Side-chain substitutions in a minibinder against an Acetobacteraceae general stress protein

The surface that the binder covered was a largely nonpolar patch, formed where a short helix and the loop after it lay beside the strands of a barrel. It belonged to the target, a general stress protein from Acetobacteraceae with an FMN-binding split barrel domain.

The target sequence, possibly one domain of the full protein: MAHAISDDEARIKVRELVKKIGLVMLVTSDDDGALHSRPMAVMGLEQDKVWFFTDVESPKTLEIGRDHDVLLACANPAGQEFVSVTGRAKVMQDEAKQKELWSEAARLWFPKGHKSENLAIIEVEMLGAEYWDSPGSKVLFAYGYVKALVAGKTPDTGEHSKVKFERI

The starting minibinder, 68 residues long: HEYVSRPLTEEQHIEAGAQYYQRYLELRGQGLKMDDAIAKVIDEVQKRYNEDNSAKILAYLREYFDGV

In silico complex, binder last:
């Protein structure tokens, strides 16, 4: 029997999976609506926020600016773990946060460390997510089973199993 | 191995970058995660080369990876 899980349990699972996968595709759109993506290393994750480092002058930084709809496509095929995160991104420079997030591997791109002049943060606010976690079996799971029961619908009625991340 | 403080040529920086990318691949083959392998290679470069040579070697090494 599938277990019902709460929204909070689903959010925890999404955070755990994104952190575990660690290297994810950040999908952005340009001014013409074309989609572009590139691998990005998760530098940190707390509650509804995911952080990445970027060069403040890079093309992806120009696309994002202060407010940009994005998708995080996260995959670990070996573990059959996948996450799709809908989010909103902004670019910022914040010395304290950059120091907090710093990892020595990032020195390959930012040789002066967390004080590198071009170092910036992409902050993604997670607005919703879908995940697949099938260790040892092919079970598509999210909190959708709980939503279907609460809504008086069966799991096969066409509703997606989704997690929403919202501030209080 | 011996610490290198003399100025190297650009060609020597390029070749060292390629050799350290091969070292990275060896570490990944041994099971190190990407970030751990990168950090270890950086440490090895900085222990062998002075600051100026290290910076140039790491810039060429960086070209083997996608951007942050």
């Amino acid at each position: 029997m599938a277990h019902a899980i709460s929204d909070d349990e689903a959010r925890i699972k999404v955070r755990e999976l994104v952190k575990k996968i660690g290297l994810v595709m950040l999908v952005t759109s340009d001014d013409d609506g074309a989609l572009h993506s590139r691998p990005m290393a998760v530098m940190g994750l707390e509650q509804d926020k995911v952080w990445f480092f970027t060069d403040v002058e890079s093309p992806k930084t120009l696309e994002i600016g202060r407010d940009h709809d994005v998708l995080l496509a996260c995959a670990n095929p070996a573990g059959q773990e996948f996450v799709s995160v809908t989010g909103r991104a902004k670019v910022m420079q914040d010395e304290a946060k950059q120091k907090e997030l710093w990892s020595e591997a990032a020195r390959l791109w930012f040789p002066k460390g967390h004080k590198s002049e071009n170092l910036a943060i992409i902050e993604v606010e997670m607005l919703g997510a879908e995940y697949w976690d099938s260790p040892g079996s092919k079970v598509l799971f999210a909190y959708g089973y709980v939503k279907a029961l609460v809504a008086g619908k069966t799991p096969d009625t066409g509703e997606h199993s989704k997690v929403k991340f919202e501030r209080i | 191995h011996e610490y290198v403080s003399r100025p190297l040529t650009e060609e020597q920086h390029i070749e060292a970058g390629a050799q350290y990318y091969q070292r990275y691949l060896e570490l990944r083959g041994q099971g190190l995660k990407m970030d751990d392998a990168i950090a270890k290679v950086i440490d090895e470069v900085q222990k062998r080369y002075n600051e100026d040579n290290s910076a140039k070697i790491l810039a060429y090494l960086r070209e083997y990876f996608d951007g942050v």

The binder met this patch with its second and third helices and its C-terminal loop. Each variant made one substitution in the parent, meaning the best design up to that point. All structures and binding outcomes here came from computational prediction, and none was measured.

The first variant carried D66P in the binder's terminal loop, where aspartate had only grazed target P39 and W109. Through this substitution, predicted affinity rose, and the variant became the parent. The proline rested against target P39, and its backbone formed a hydrogen bond to W109. Proline restricts backbone rotation, so it may have held the loop in a suitable shape while removing a charge from nonpolar surroundings.

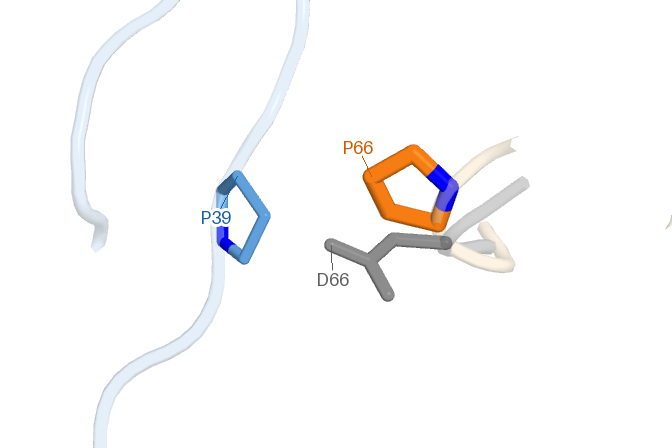
Binder substitution D66P beside target P39, with the old side chain in gray, the new one in orange and the target in blue. Dashes in these pictures mark polar contacts in a single prediction; some don't hold up in repeat predictions, and the text doesn't count them.

A39F enlarged an alanine in binder helix 2 that had lightly brushed target E104 and A105. Owing to this change, the modelled complex weakened, and alanine stayed. The phenylalanine did reach target E104, but a charged glutamate was probably a poor partner for a large nonpolar ring.

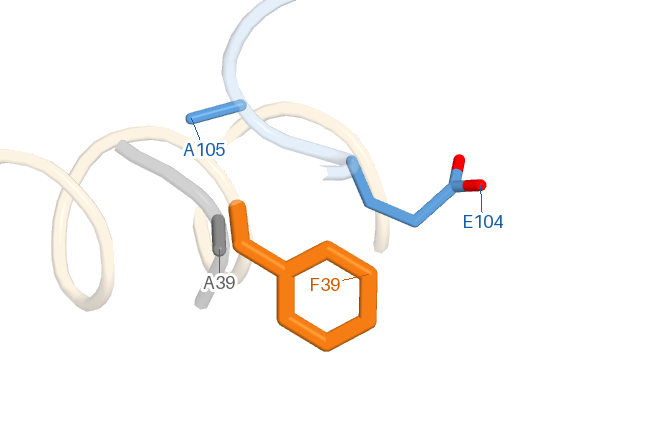
Binder substitution A39F with target E104 and A105.

In binder helix 3, R62 lay against target L108 and W109 and hydrogen-bonded to the L108 backbone. The binder was changed by R62S, and what followed was a predicted impairment of binding. Serine still touched target L108 but lost both the hydrogen bond and W109, presumably because it was too short to span the gap. The parent kept its arginine.

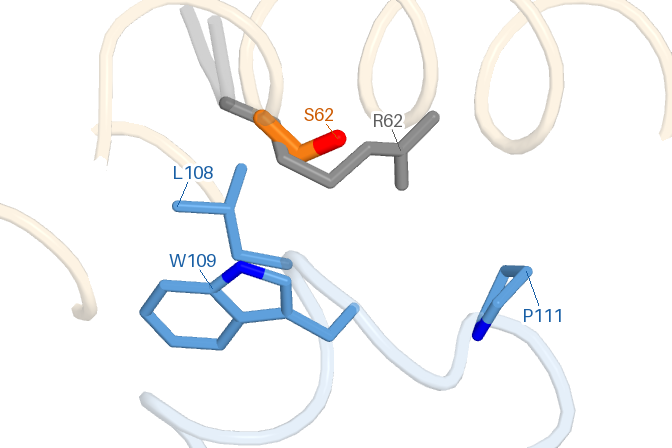
Binder substitution R62S with target L108, W109 and P111.

V68E replaced the binder's terminal valine, which touched target T54, W109 and F110 and made a backbone hydrogen bond to K60. Computed affinity stayed about level with that of the parent, which was kept. The glutamate formed a salt bridge with target K60 but gave up the valine's other partners, and binder P66 lost its hydrogen bond to target W109. The new charge pair may have roughly offset these losses.

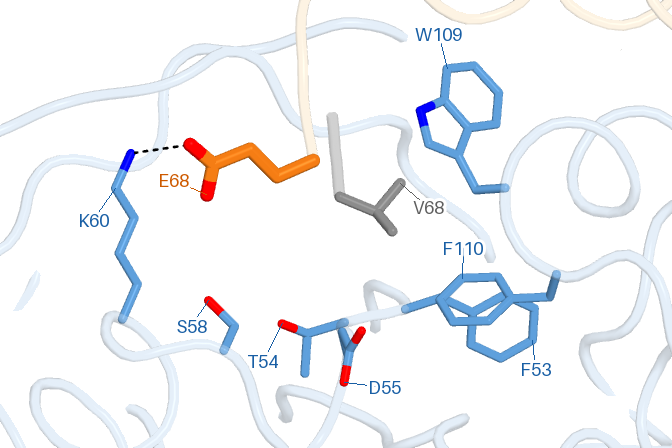
Binder substitution V68E with target residues including F53, T54, K60, W109 and F110.

I38V trimmed a carbon from a residue in binder helix 2 that sat against target A105 and L108. With this substitution predicted affinity fell, so isoleucine remained. Valine reached the same residues, while the hydrogen bond from binder P66 to target W109 disappeared. A smaller side chain can keep its neighbors yet fill the space less snugly, which may have happened here.

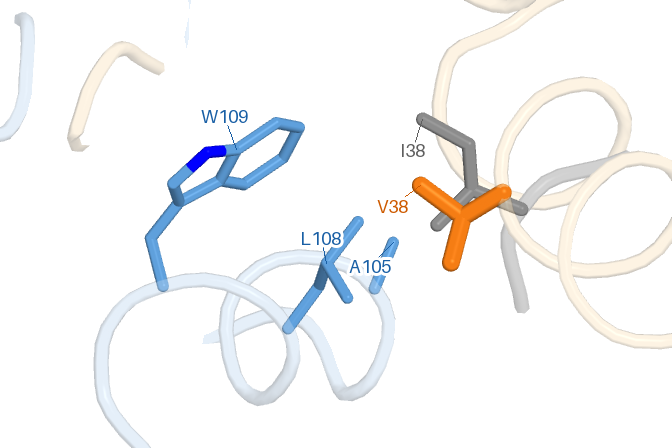
Binder substitution I38V with target A105, L108 and W109.

F65I exchanged an aromatic ring in the binder's terminal loop, in contact with target L108 and W109, for a branched side chain. Owing to F65I, the modelled complex strengthened, and the substitution was carried forward. Isoleucine kept both contacts, and the backbone hydrogen bond to target W109 now came from binder I65 instead of P66. Binder G67 also gained a backbone-to-backbone hydrogen bond with target A41, suggesting that the smaller residue let the loop settle against that strand.

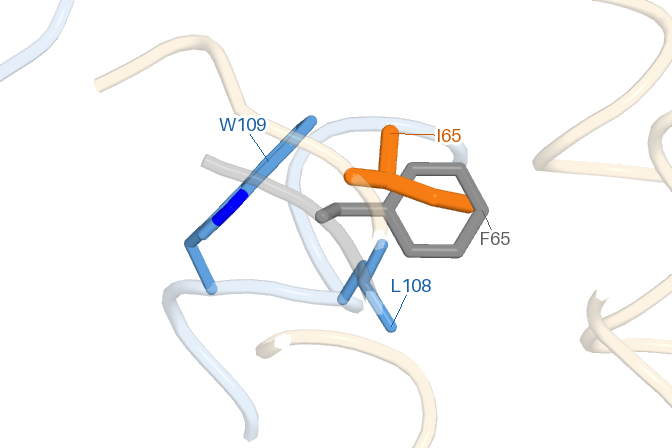
Binder substitution F65I with target L108 and W109.

Binder G67, having no side chain, held target A41 through its backbone alone. The binder was changed by G67Y, and enhanced binding was predicted, making this variant the parent. Tyrosine preserved the backbone bond and spread over target A41, M43, A105, A106 and W109, while binder D35 gained a hydrogen bond to target S103. In exchange, binder I65 lost its contact with target L108 and its bond to W109, and binder V68 lost its bond to target K60. The surface buried by the ring probably outweighed those costs.

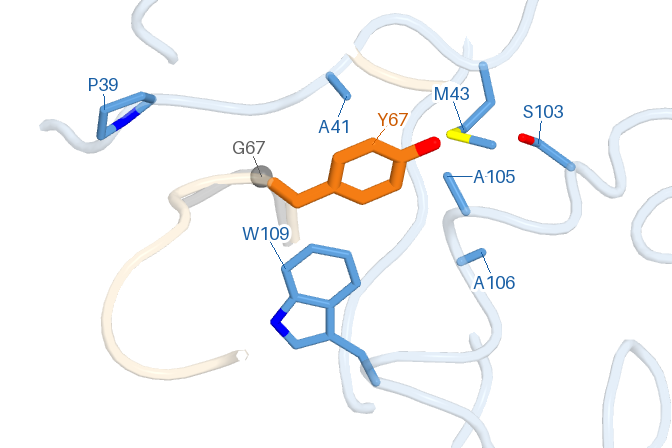
Binder substitution G67Y with target residues including A41, M43, A105, A106 and W109.

D35P altered the aspartate in binder helix 2 that bonded to target S103 and leaned on A105. Expected affinity was diminished relative to the parent, and the variant was set aside. Proline scarcely reached either residue, and binder Y67 lost contact with target A106. The likely cause was that proline removed a hydrogen bond without supplying packing in its place.

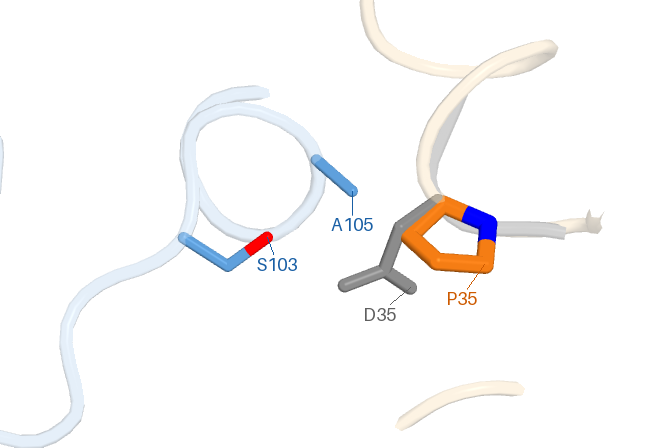
Binder substitution D35P with target S103 and A105.

R62W put a bulky ring system where the binder's arginine had touched target L108 and W109 and bonded to the L108 backbone. Through this substitution, predicted affinity fell sharply, and the parent stood. The variant could not be placed reliably on the target, so its contacts offered no explanation. Losing arginine's long, flexible hydrogen-bond donor was one plausible cause.

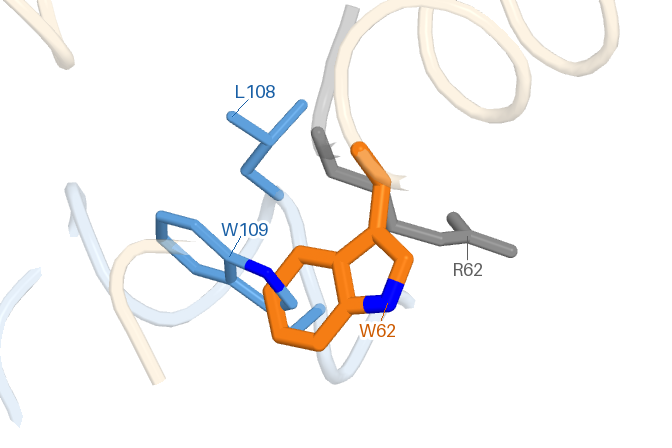
Binder substitution R62W, with the variant laid onto the parent's pose, beside target L108 and W109.

I42M changed a residue in binder helix 2 that lay against target R107 and L108. The modelled complex held about as well as before, and isoleucine was kept. Methionine met the same residues, suggesting that this position tolerated some variation in nonpolar shape.

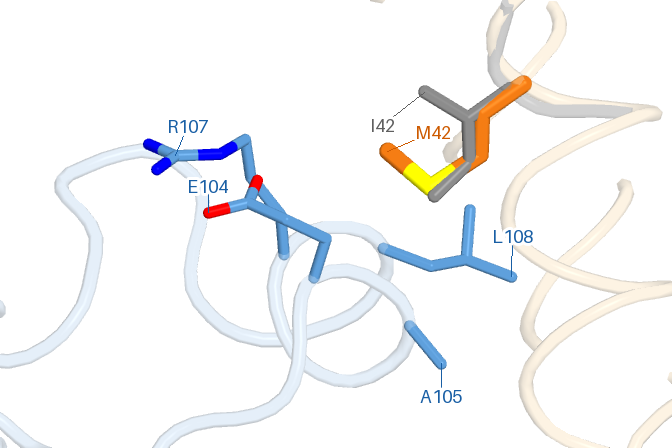
Binder substitution I42M with target E104, A105, R107 and L108.

The binder was next changed by D35L, removing the aspartate that hydrogen-bonded to target S103 and touched A105. What followed was a predicted enhancement of binding, and leucine entered the parent. It nestled against target M43 and A105, and its neighbors shifted. Binder A39 and I42 gained contact with target A105, binder I65 traded target W109 for L108, and binder P66 and Y67 eased away from target P39 and M43, respectively. A nonpolar side chain long enough to reach M43 seemed to be worth more than the hydrogen bond.

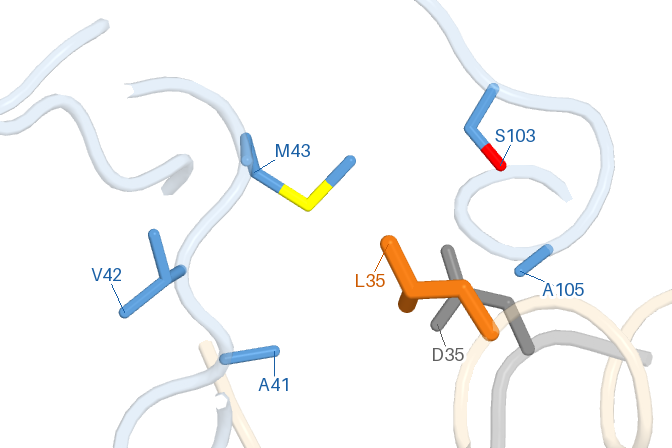
Binder substitution D35L with target A41, V42, M43, S103 and A105.

L35A cut that binder leucine, with its contacts to target M43 and A105, back to a methyl group. Computed affinity was greatly diminished, so leucine stayed. Alanine only skimmed target S103 and A105. Binder M34 lost target A41, and binder A39 and I42 lost target A105, although the terminal loop regained some contacts. Like proline, alanine offered neither aspartate's hydrogen bond nor leucine's reach, which probably left helix 2 poorly seated.

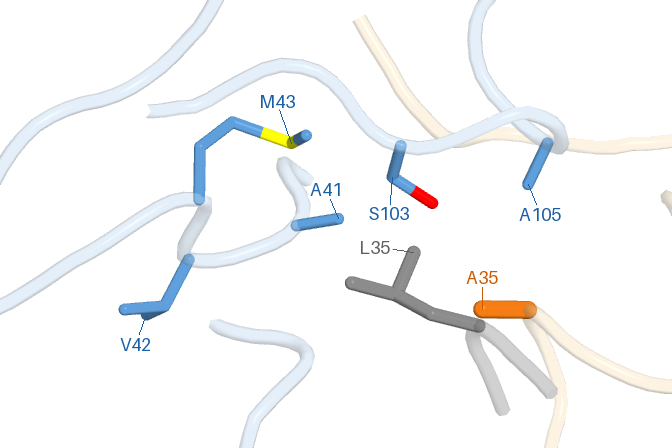
Binder substitution L35A with target A41, V42, M43, S103 and A105.

P66Y replaced the binder's loop proline, which by now made only glancing contact with target P39 and W109. With this substitution predicted affinity fell, and proline was retained. Tyrosine pressed against target P39, and nearby contacts were reshuffled: target W109 gained binder I65 but lost binder I38, and binder V68 moved from target F53 to T54. Since closer contact with P39 was not enough, proline's value may have lain mainly in shaping the loop.

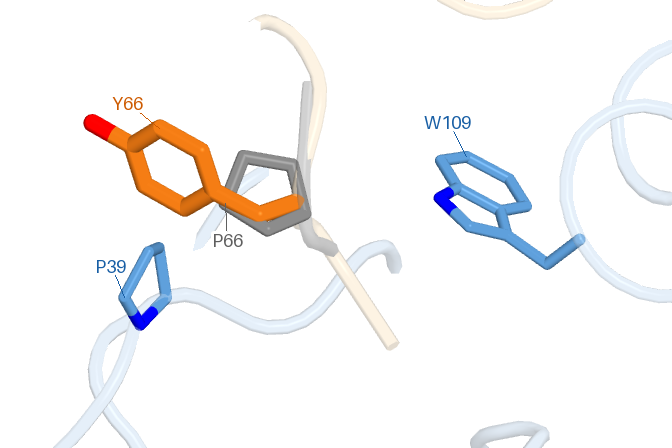
Binder substitution P66Y with target P39 and W109.

M34D introduced a charge early in binder helix 2, where methionine had covered target L23 and A41. Owing to M34D, the modelled complex weakened, and the variant was dropped. Aspartate hardly reached target G22, L23 and A41. Binder K33 gained a hydrogen bond to the backbone of target K20, but this apparently could not repay the lost nonpolar contact.

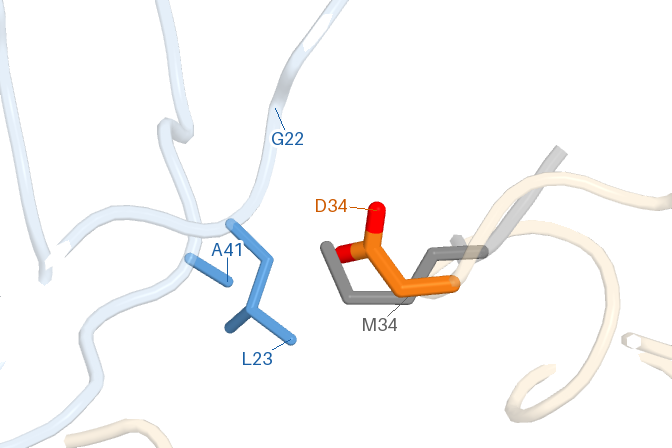
Binder substitution M34D with target G22, L23 and A41.

Binder L32, in the loop before helix 2, had no lasting contact with the target. It was changed by L32I, with essentially no net effect on predicted binding, and the parent was kept. Isoleucine also stayed clear of the target, consistent with a conservative change outside the interface.

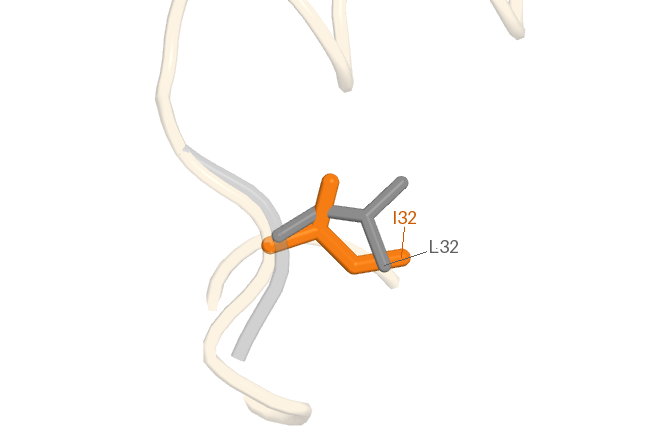
Binder substitution L32I, with no target residue close enough to be drawn.

M34G removed the binder side chain that lay across target L23 and A41. Expected affinity was lower than the parent's, and methionine remained. Glycine made no persistent contact with the target. Taken with M34D, this suggested that losing the methionine's packing was costly even when no charge was added, though glycine may also have loosened the helix.

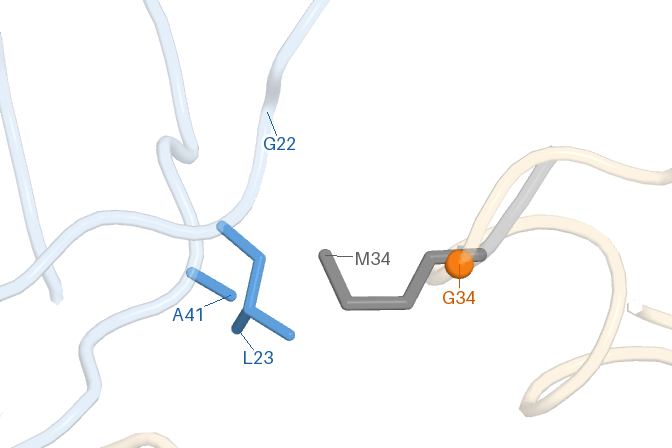
Binder substitution M34G with target G22, L23 and A41.

Y67T replaced the binder tyrosine that, in this parent, covered target L23, P39, M40, A41 and W109 and bonded to the A41 backbone. Through this substitution, predicted affinity fell steeply, so tyrosine stayed. Threonine made only faint contacts and lacked the backbone bond. Binder M34 also lost target A41, although binder I65 regained target W109. The large ring had probably anchored the loop by bridging the target's strands and helix.

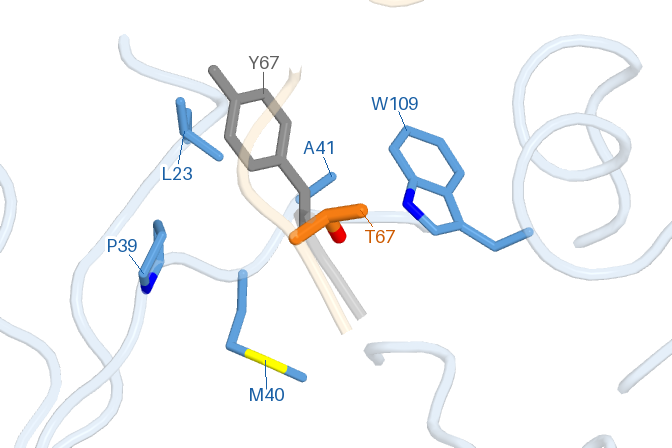
Binder substitution Y67T with target L23, P39, M40, A41 and W109.

I38V was tried in the current parent, where binder I38 touched target W109 as well as A105 and L108. Owing to the substitution, the modelled complex weakened, and isoleucine was kept. Valine held target A105 and L108 but fell short of W109. The same outcome in two parents supported the idea that isoleucine's extra carbon filled useful space.

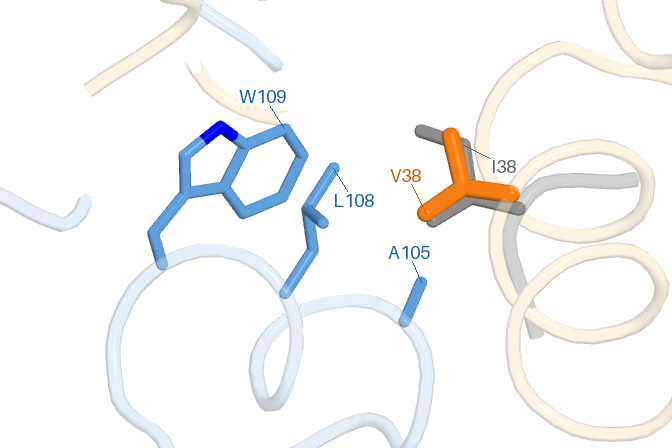
Binder substitution I38V with target A105, L108 and W109.

The current parent was also changed by R62W, at the arginine that still lay along target L108 and W109 and bonded to the L108 backbone. What followed was a severe impairment of predicted binding, and arginine remained. This time the variant could be placed, with tryptophan touching both target residues but making no hydrogen bond. Serine had lacked that bond too, so it likely mattered, and tryptophan's rigid bulk may have added a further penalty.

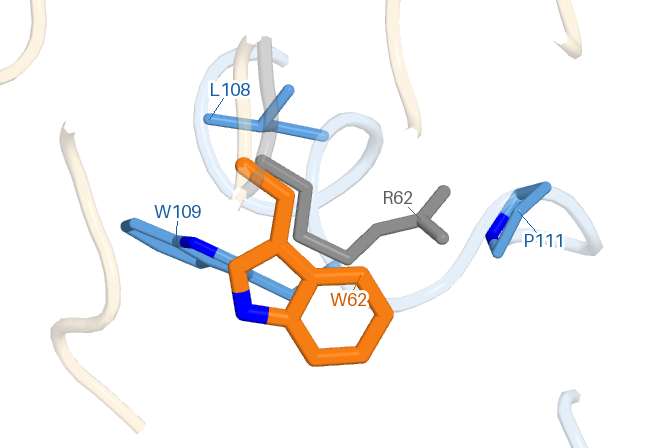
Binder substitution R62W with target L108, W109 and P111.

The best design overall carried D35L, F65I, D66P and G67Y. It was predicted to bind far better than the starting design, and its interface was modelled with confidence.

Its sequence: HEYVSRPLTEEQHIEAGAQYYQRYLELRGQGLKMLDAIAKVIDEVQKRYNEDNSAKILAYLREYIPYV

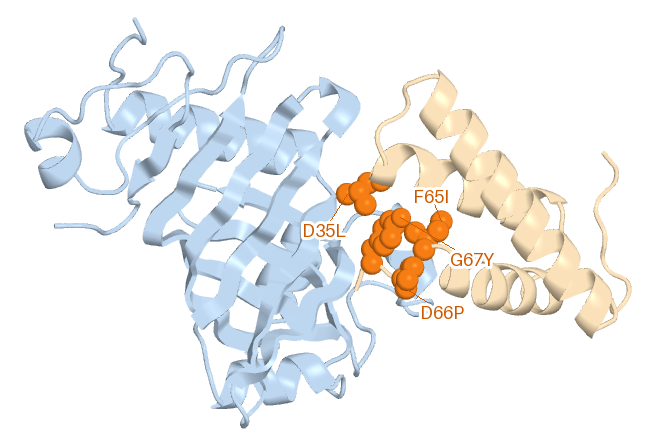
The final complex, with the target in pale blue, the binder in pale orange and the side chains that differ from the start as orange spheres.

The predictions favored a binder that covered target A105, L108 and W109 with nonpolar side chains and extended that cover onto the strands at L23, A41 and M43. In binder helix 2, this meant side chains with enough reach: methionine at 34, leucine at 35, isoleucine at 38 and either isoleucine or methionine at 42, with a small alanine at 39 beside target E104. In binder helix 3, L58 and L61 lay against target L108, though neither was varied, and position 62 favored an arginine able to bond to the target backbone. The terminal loop did best with isoleucine at 65, a shape-setting proline at 66 and a tyrosine at 67 spanning target A41 and W109, while binder position 68 accepted valine or glutamate. The changes to avoid were shortening the binder's side chains at 34, 35, 38 or 67, replacing R62 with a residue that lost its hydrogen bond, and placing large aromatic rings at 39, 62, 65 or 66.